Engineer: This site mixes acidic helical surface with greasy side chains and exposed backbone. How does a nanobody cover it without burying polar groups that have no partner?

The target is a DUF1871 family protein from a Bacteroidales bacterium: MEQKVTPNSLFDQVNALLSSWNPLEVPDYVADTEYKDYVYDILDILKSGKDMESYIYNDMFVRAMGLGPSESAEREISTLCRSIENVYKEYSKSYEKY

The starting nanobody is: QVQLVESGGGLVQAGGSLRLSCAASGFTVSTYNMYWYRQAPGKEREWVAAIIPSVGRTEYADSVKGRFTISRDNAKNTVYLQMNSLKPEDTAVYYCYVGNKFYYWGQGTQVTVSA

Predicted starting complex, target first:
Amino acid sequence: MEQKVTPNSLFDQVNALLSSWNPLEVPDYVADTEYKDYVYDILDILKSGKDMESYIYNDMFVRAMGLGPSESAEREISTLCRSIENVYKEYSKSYEKY
Amino acid sequence: QVQLVESGGGLVQAGGSLRLSCAASGFTVSTYNMYWYRQAPGKEREWVAAIIPSVGRTEYADSVKGRFTISRDNAKNTVYLQMNSLKPEDTAVYYCYVGNKFYYWGQGTQVTVSA
Repeated sequence: MEQKVTPNSLFDQVNALLSSWNPLEVPDYVADTEYKDYVYDILDILKSGKDMESYIYNDMFVRAMGLGPSESAEREISTLCRSIENVYKEYSKSYEKY
Repeated sequence: QVQLVESGGGLVQAGGSLRLSCAASGFTVSTYNMYWYRQAPGKEREWVAAIIPSVGRTEYADSVKGRFTISRDNAKNTVYLQMNSLKPEDTAVYYCYVGNKFYYWGQGTQVTVSA
């Protein structure tokens, strides 16, 4: 069976990372839609070079979601940020080849 | 301004029923994911139910599936949690939550289920 394969957009790749992290622990299907609005902010942060780790921990996890403080969450978010940065770097290289 | 007000909690015997209400203002419940969470003494807050308007679906945690029903009344801008066949382990403060960058928790309503 052939799957239709197109390059995932940067938005879709970042959304997949947030959905996999799923700090609100909603069902997987719900997670795909719950975090989309944060992705727009993260994309702006990637372009501007501002502090993504602080945004995700302080603004998103603590302030918006009412979670934390949590040392384990801080570690998860640090790893998540590295993953997002890697996706952005690889996406930029792929897009430039076109 | 976004506001969520829960009501309908109380003391009930095991096997009984309660209906929780979450009256919303500042947004339209029919267009945003709405959730119920609960937190028992000494435990972490846990997700209970969701109503997802974009696909017209409801979802439940395994521990409440078949006993609890999330619903909404768009005319009253209110979300409900019908809780049937209540057990002592359902004792908790129940919270209504709206997602999608509004990110507001209600103050919670206490449900206590006695043996």

Analyst: Every structure and outcome here is computed by a prediction model, and none is measured. With each chain numbered sequentially, the target offers a loop from L24 to P27, a helical stretch from Y29 to D41, and a patch at A64 and M65.

Engineer: What does E59V+Y97N do, in the binder's CDR2 and CDR3?

Analyst: It is predicted to impair binding. Binder E59 lies against target Y29, and Y97 against target L24, but the mutant has no reliable pose. Losing the ring beside that leucine may matter, though the changes cannot be separated. The starting design stays.

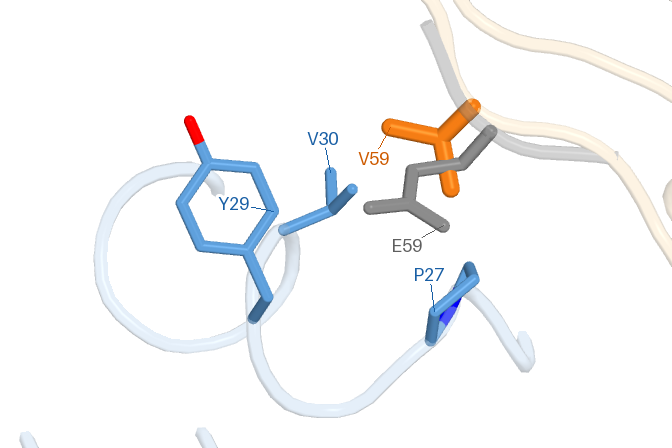
E59V near target P27, Y29 and V30, with the old side chain gray, the new one orange and target residues blue. Only one of the repeated predictions is pictured each time, with dashes for its possible hydrogen bonds; the text counts only contacts that most of the models share.

Engineer: And V55I+Y103T, in the same loops?

Analyst: This mutant is a better predicted binder. Position 55 leaves target Y29 and just grazes T33. At 103, threonine gives up tyrosine's contact with target Y38, stays against A64 and hydrogen-bonds to its backbone. Binder I52 also trades Y29 for T33, while N100 gains a bond to T33's backbone. The added backbone bonds may explain the gain, though neither change is isolated. This becomes the best design so far.

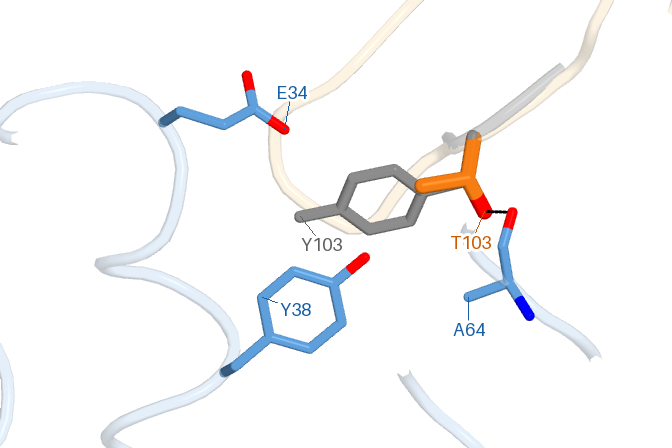
Y103T with target E34, Y38 and A64.

Engineer: Building on that, what about N100F+T103S in CDR3?

Analyst: Predicted binding diminishes sharply. Binder N100 hydrogen-bonds to the backbone of target T33 and E34, and T103 to that of A64. The mutant cannot be placed with confidence. Phenylalanine has no side-chain donor, and serine lacks threonine's methyl, so either could contribute.

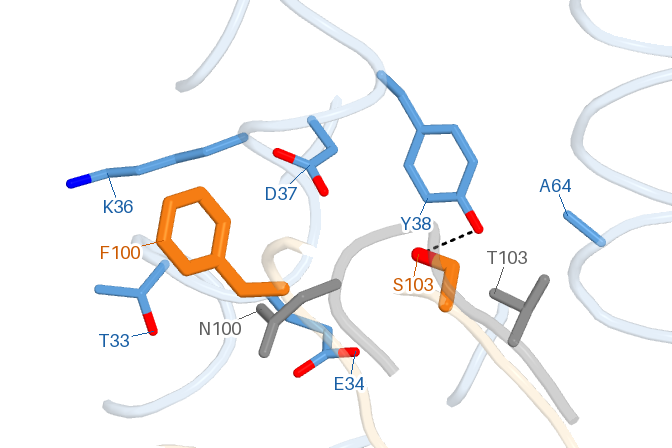
N100F+T103S beside target T33, E34, K36, D37, Y38 and A64.

Engineer: How about N100Y+T103A?

Analyst: It is a poorer predicted binder, and its pose is uncertain too. Tyrosine's hydroxyl is probably too far out to replace asparagine's amide, and alanine has no hydroxyl to offer target A64. N100 and T103 stay.

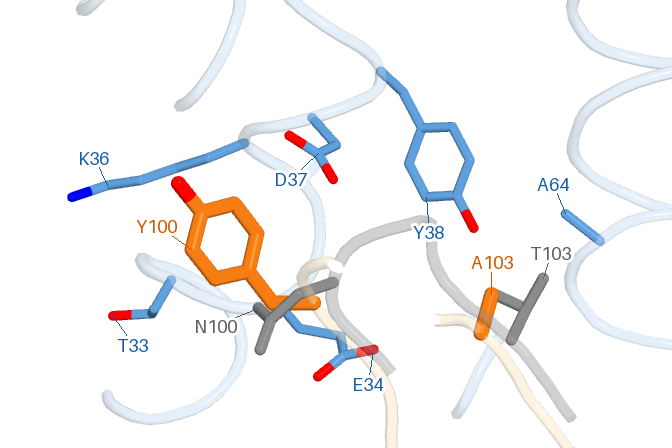
N100Y+T103A beside target T33, E34, K36, D37, Y38 and A64.

Engineer: What happens with Y35F in CDR1 and G99N in CDR3?

Analyst: Y35F+G99N is predicted to impair binding severely. Binder Y35 rests against target V26, V30 and E34 and hydrogen-bonds to E34, which G99 only brushes. No dependable arrangement emerges for the mutant. Removing the hydroxyl could strand the carboxylate, or a side chain at 99 could crowd it.

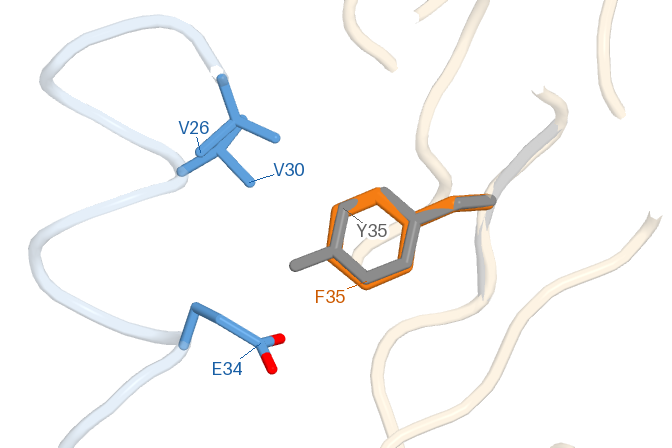
Y35F overlaid on the earlier design's pose, with target V26, V30 and E34.

Engineer: And I52V alone, in CDR2?

Analyst: That is predicted to boost binding. Valine touches target V30 and T33 just as isoleucine does, with one carbon fewer. Elsewhere, binder E44 no longer sits close to target E25. Relief of that like-charge repulsion may help, but the local contacts do not explain the gain. V52 joins the best design so far.

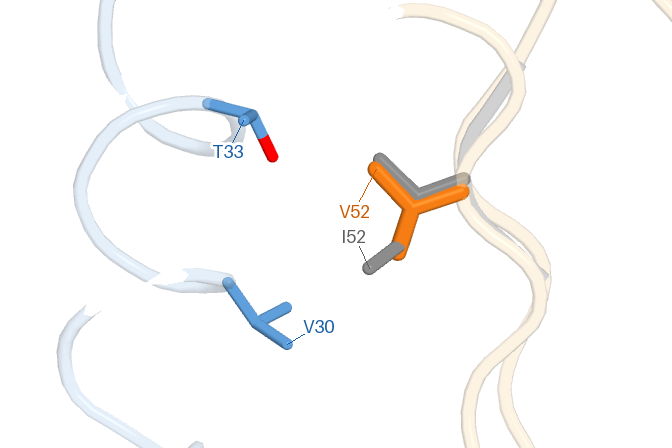
I52V with target V30 and T33.

Engineer: What does R57I+E59A do in that loop?

Analyst: It is predicted to improve binding. Binder R57 lies against target Y29, and E59 by now hydrogen-bonds to Y29 while touching it and V30. Isoleucine and alanine both keep contact with Y29, giving up the bond and V30. Nonpolar groups may suit that ring better than flexible charged ones, which are costly to strip of water. The credit belongs to the pair, and both carry forward.

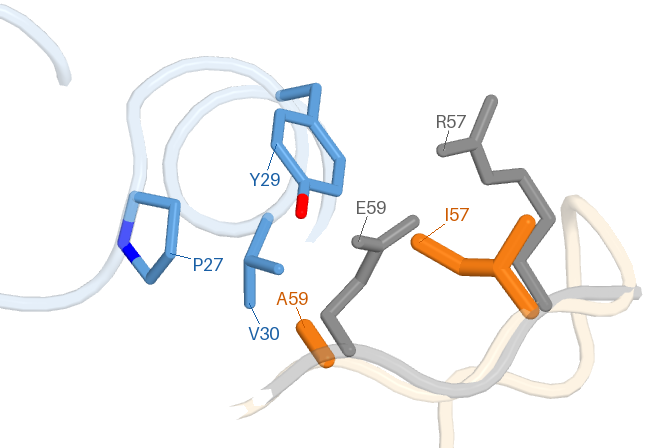
R57I+E59A with target P27, Y29 and V30.

Engineer: What about N100K in CDR3?

Analyst: It makes a much poorer predicted binder. Binder N100 bonds to target T33's backbone and, through its own backbone, to E34. Lysine holds no consistent contact with the target. Despite the acids nearby, this position seems to need a short side chain with suitable bonding geometry more than a positive charge.

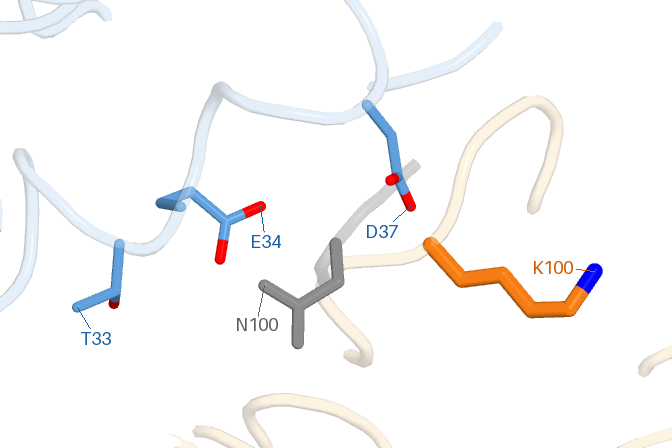
N100K near target T33, E34 and D37.

Engineer: And Y35W in CDR1?

Analyst: Binding is predicted to diminish greatly. Tyrosine fits against target V26 and V30 while bonding to E34, whereas the tryptophan mutant has no trustworthy pose. Its ring is larger and its donor sits elsewhere, so aromatic character alone appears insufficient.

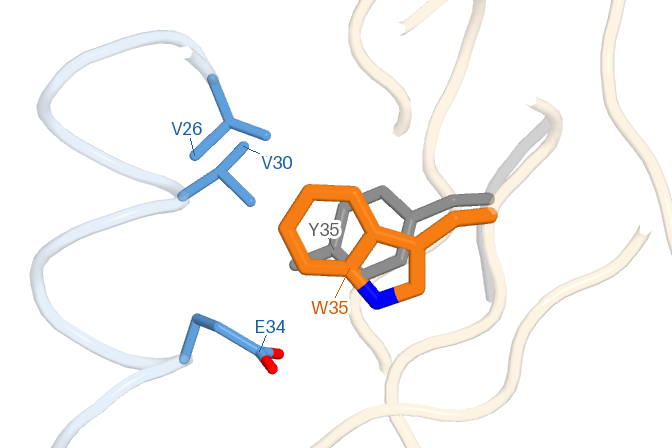
Y35W with target V26, V30 and E34.

Engineer: How does N33D+A59V fare, across CDR1 and CDR2?

Analyst: It is a far poorer predicted binder. Binder N33 hydrogen-bonds to target T33 and E34, and A59 touches Y29. The mutant's placement is unresolved. Aspartate would replace a donor with a negative charge beside E34, a plausible penalty, but valine at 59 may also contribute.

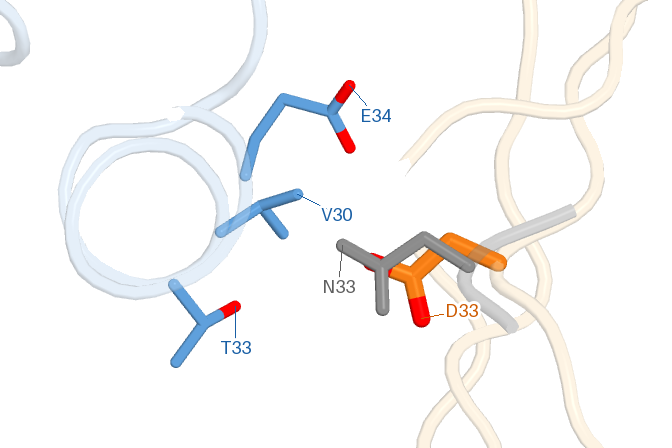
N33D near target V30, T33 and E34.

Engineer: What about S54N in CDR2 with T103V in CDR3?

Analyst: S54N+T103V is predicted to impair binding heavily. Binder S54 only skims target T33, while T103 both touches A64 and bonds to its backbone. The mutant finds no convincing pose. Valine has threonine's shape without its hydroxyl, so the missing bond is a suspect, though S54N is not cleared.

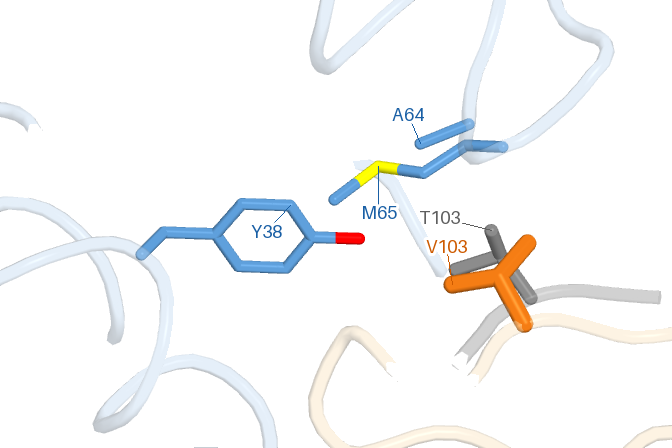
T103V with target Y38, A64 and M65.

Engineer: And N100A by itself?

Analyst: Predicted binding diminishes. Alanine keeps the bond from its own backbone to target E34 but loses the one to T33's backbone. That suggests the asparagine amide contributes directly. The loss is smaller than with lysine, perhaps because alanine leaves the loop's backbone in place.

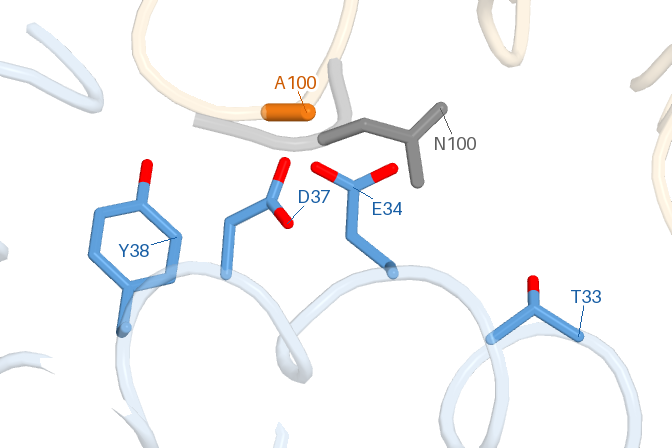
N100A near target T33, E34, D37 and Y38.

Engineer: What does S54T+Y97F do, in CDR2 and CDR3?

Analyst: It leaves predicted binding about the same. Threonine at 54 grazes target T33 as serine does, and phenylalanine at 97 covers L24 as tyrosine does. The hydroxyl at 97 therefore looks dispensable. Neither change is carried forward.

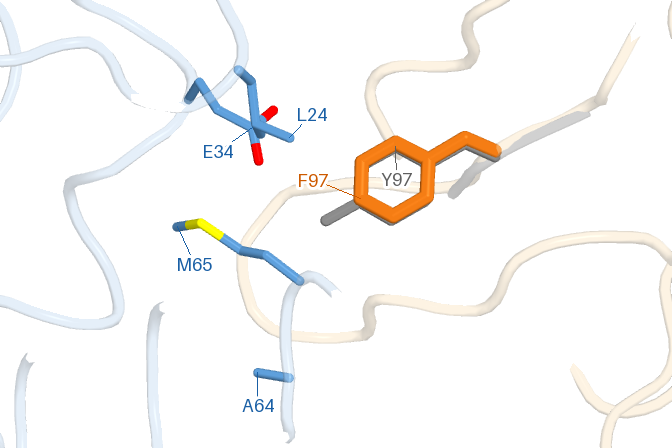
Y97F with target L24, E34, A64 and M65.

Engineer: How about N33W in CDR1?

Analyst: This mutant is predicted to impair binding markedly. Asparagine bonds to target T33 and E34, and with tryptophan the complex cannot be modelled reliably. A bulky ring probably cannot reproduce those bonds in the space a small amide occupies.

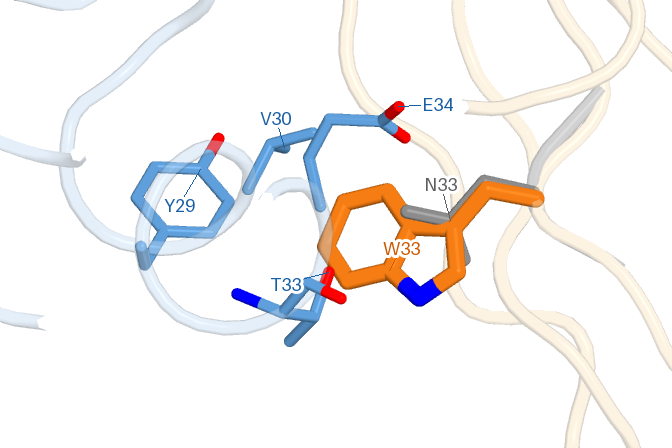
N33W overlaid on the earlier design's pose, with target Y29, V30, T33 and E34.

Engineer: And Y35D+K101T, in CDR1 and CDR3?

Analyst: Predicted binding diminishes steeply. Binder Y35 covers target V26 and V30 and bonds to E34, while K101 runs along D37 and Y38 to form a salt bridge with D41. The mutant's pose is in doubt. It puts an acid near E34 and removes a positive charge from an acidic face, and either could be costly.

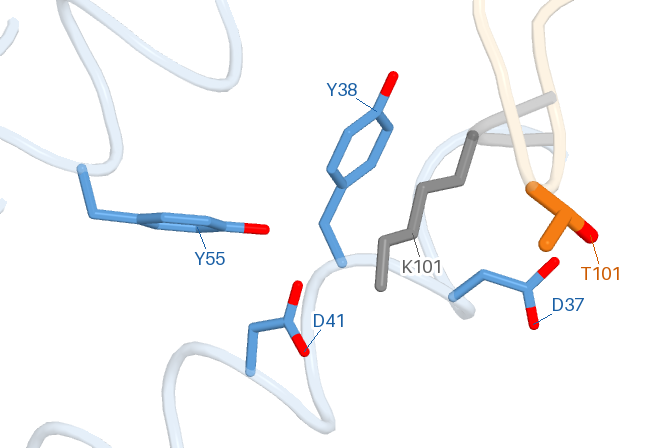
K101T overlaid on the earlier design's pose, with target D37, Y38, D41 and Y55.

Engineer: What about I57L+Y97S, in CDR2 and CDR3?

Analyst: It is a much poorer predicted binder. Leucine at 57 still meets target Y29, but serine at 97 loses the hold on L24 and finds no lasting replacement. Binder T103 also loses its bond to A64's backbone. The missing ring is the likelier cause, although the changes come together.

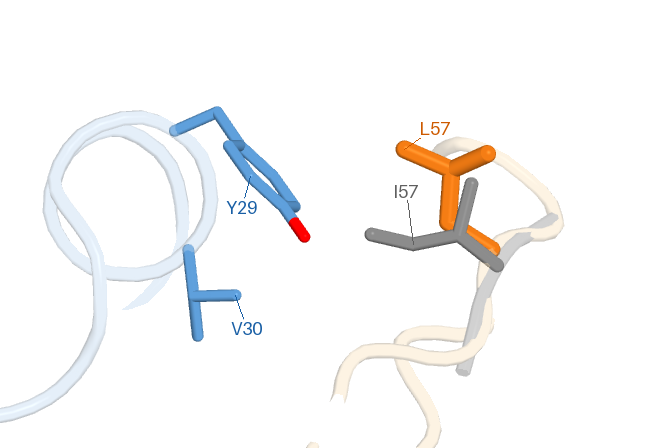
I57L with target Y29 and V30.

Engineer: Which design comes out best overall?

Analyst: The one carrying I52V+V55I+R57I+E59A+Y103T. It is a far better predicted binder than the start, and its interface is modelled with confidence.

Its sequence is: QVQLVESGGGLVQAGGSLRLSCAASGFTVSTYNMYWYRQAPGKEREWVAAIVPSIGITAYADSVKGRFTISRDNAKNTVYLQMNSLKPEDTAVYYCYVGNKFTYWGQGTQVTVSA

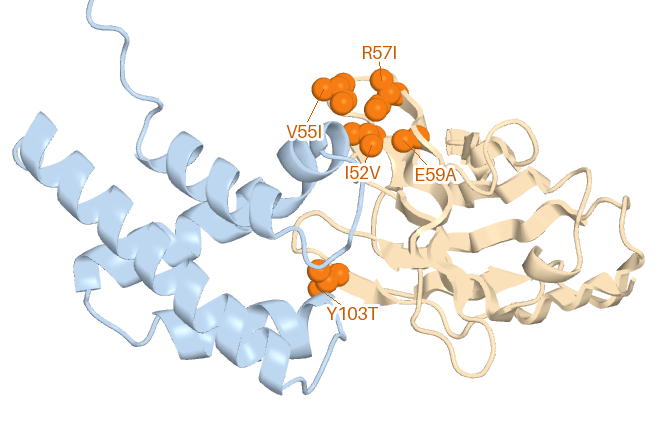
The whole final complex, with the target pale blue, the binder pale orange and side chains that differ from the start as orange spheres.

Engineer: So what does this target want from a binder?

Analyst: The predictions favor precise polar partners around target T33 and E34, supplied by binder N33, Y35 and N100. Each has a single change that is predicted to impair binding. They also favor nonpolar side chains of modest size at binder 52, 55, 57 and 59, facing target Y29, V30 and T33.

On evidence from paired changes, they favor an aromatic ring at 97 against target L24, threonine at 103 for A64's backbone, and lysine at 101 reaching D41. In the binder's framework, Y37 and W105 bond to the backbone of target L24 and M65, and W47 meets V26 and P27, though these positions are never varied.

The predictions argue against tryptophan at 33 or 35 and against replacing the amide at 100, even with a positive charge. More tentatively, they argue against acids beside target E34 and small polar residues at 97.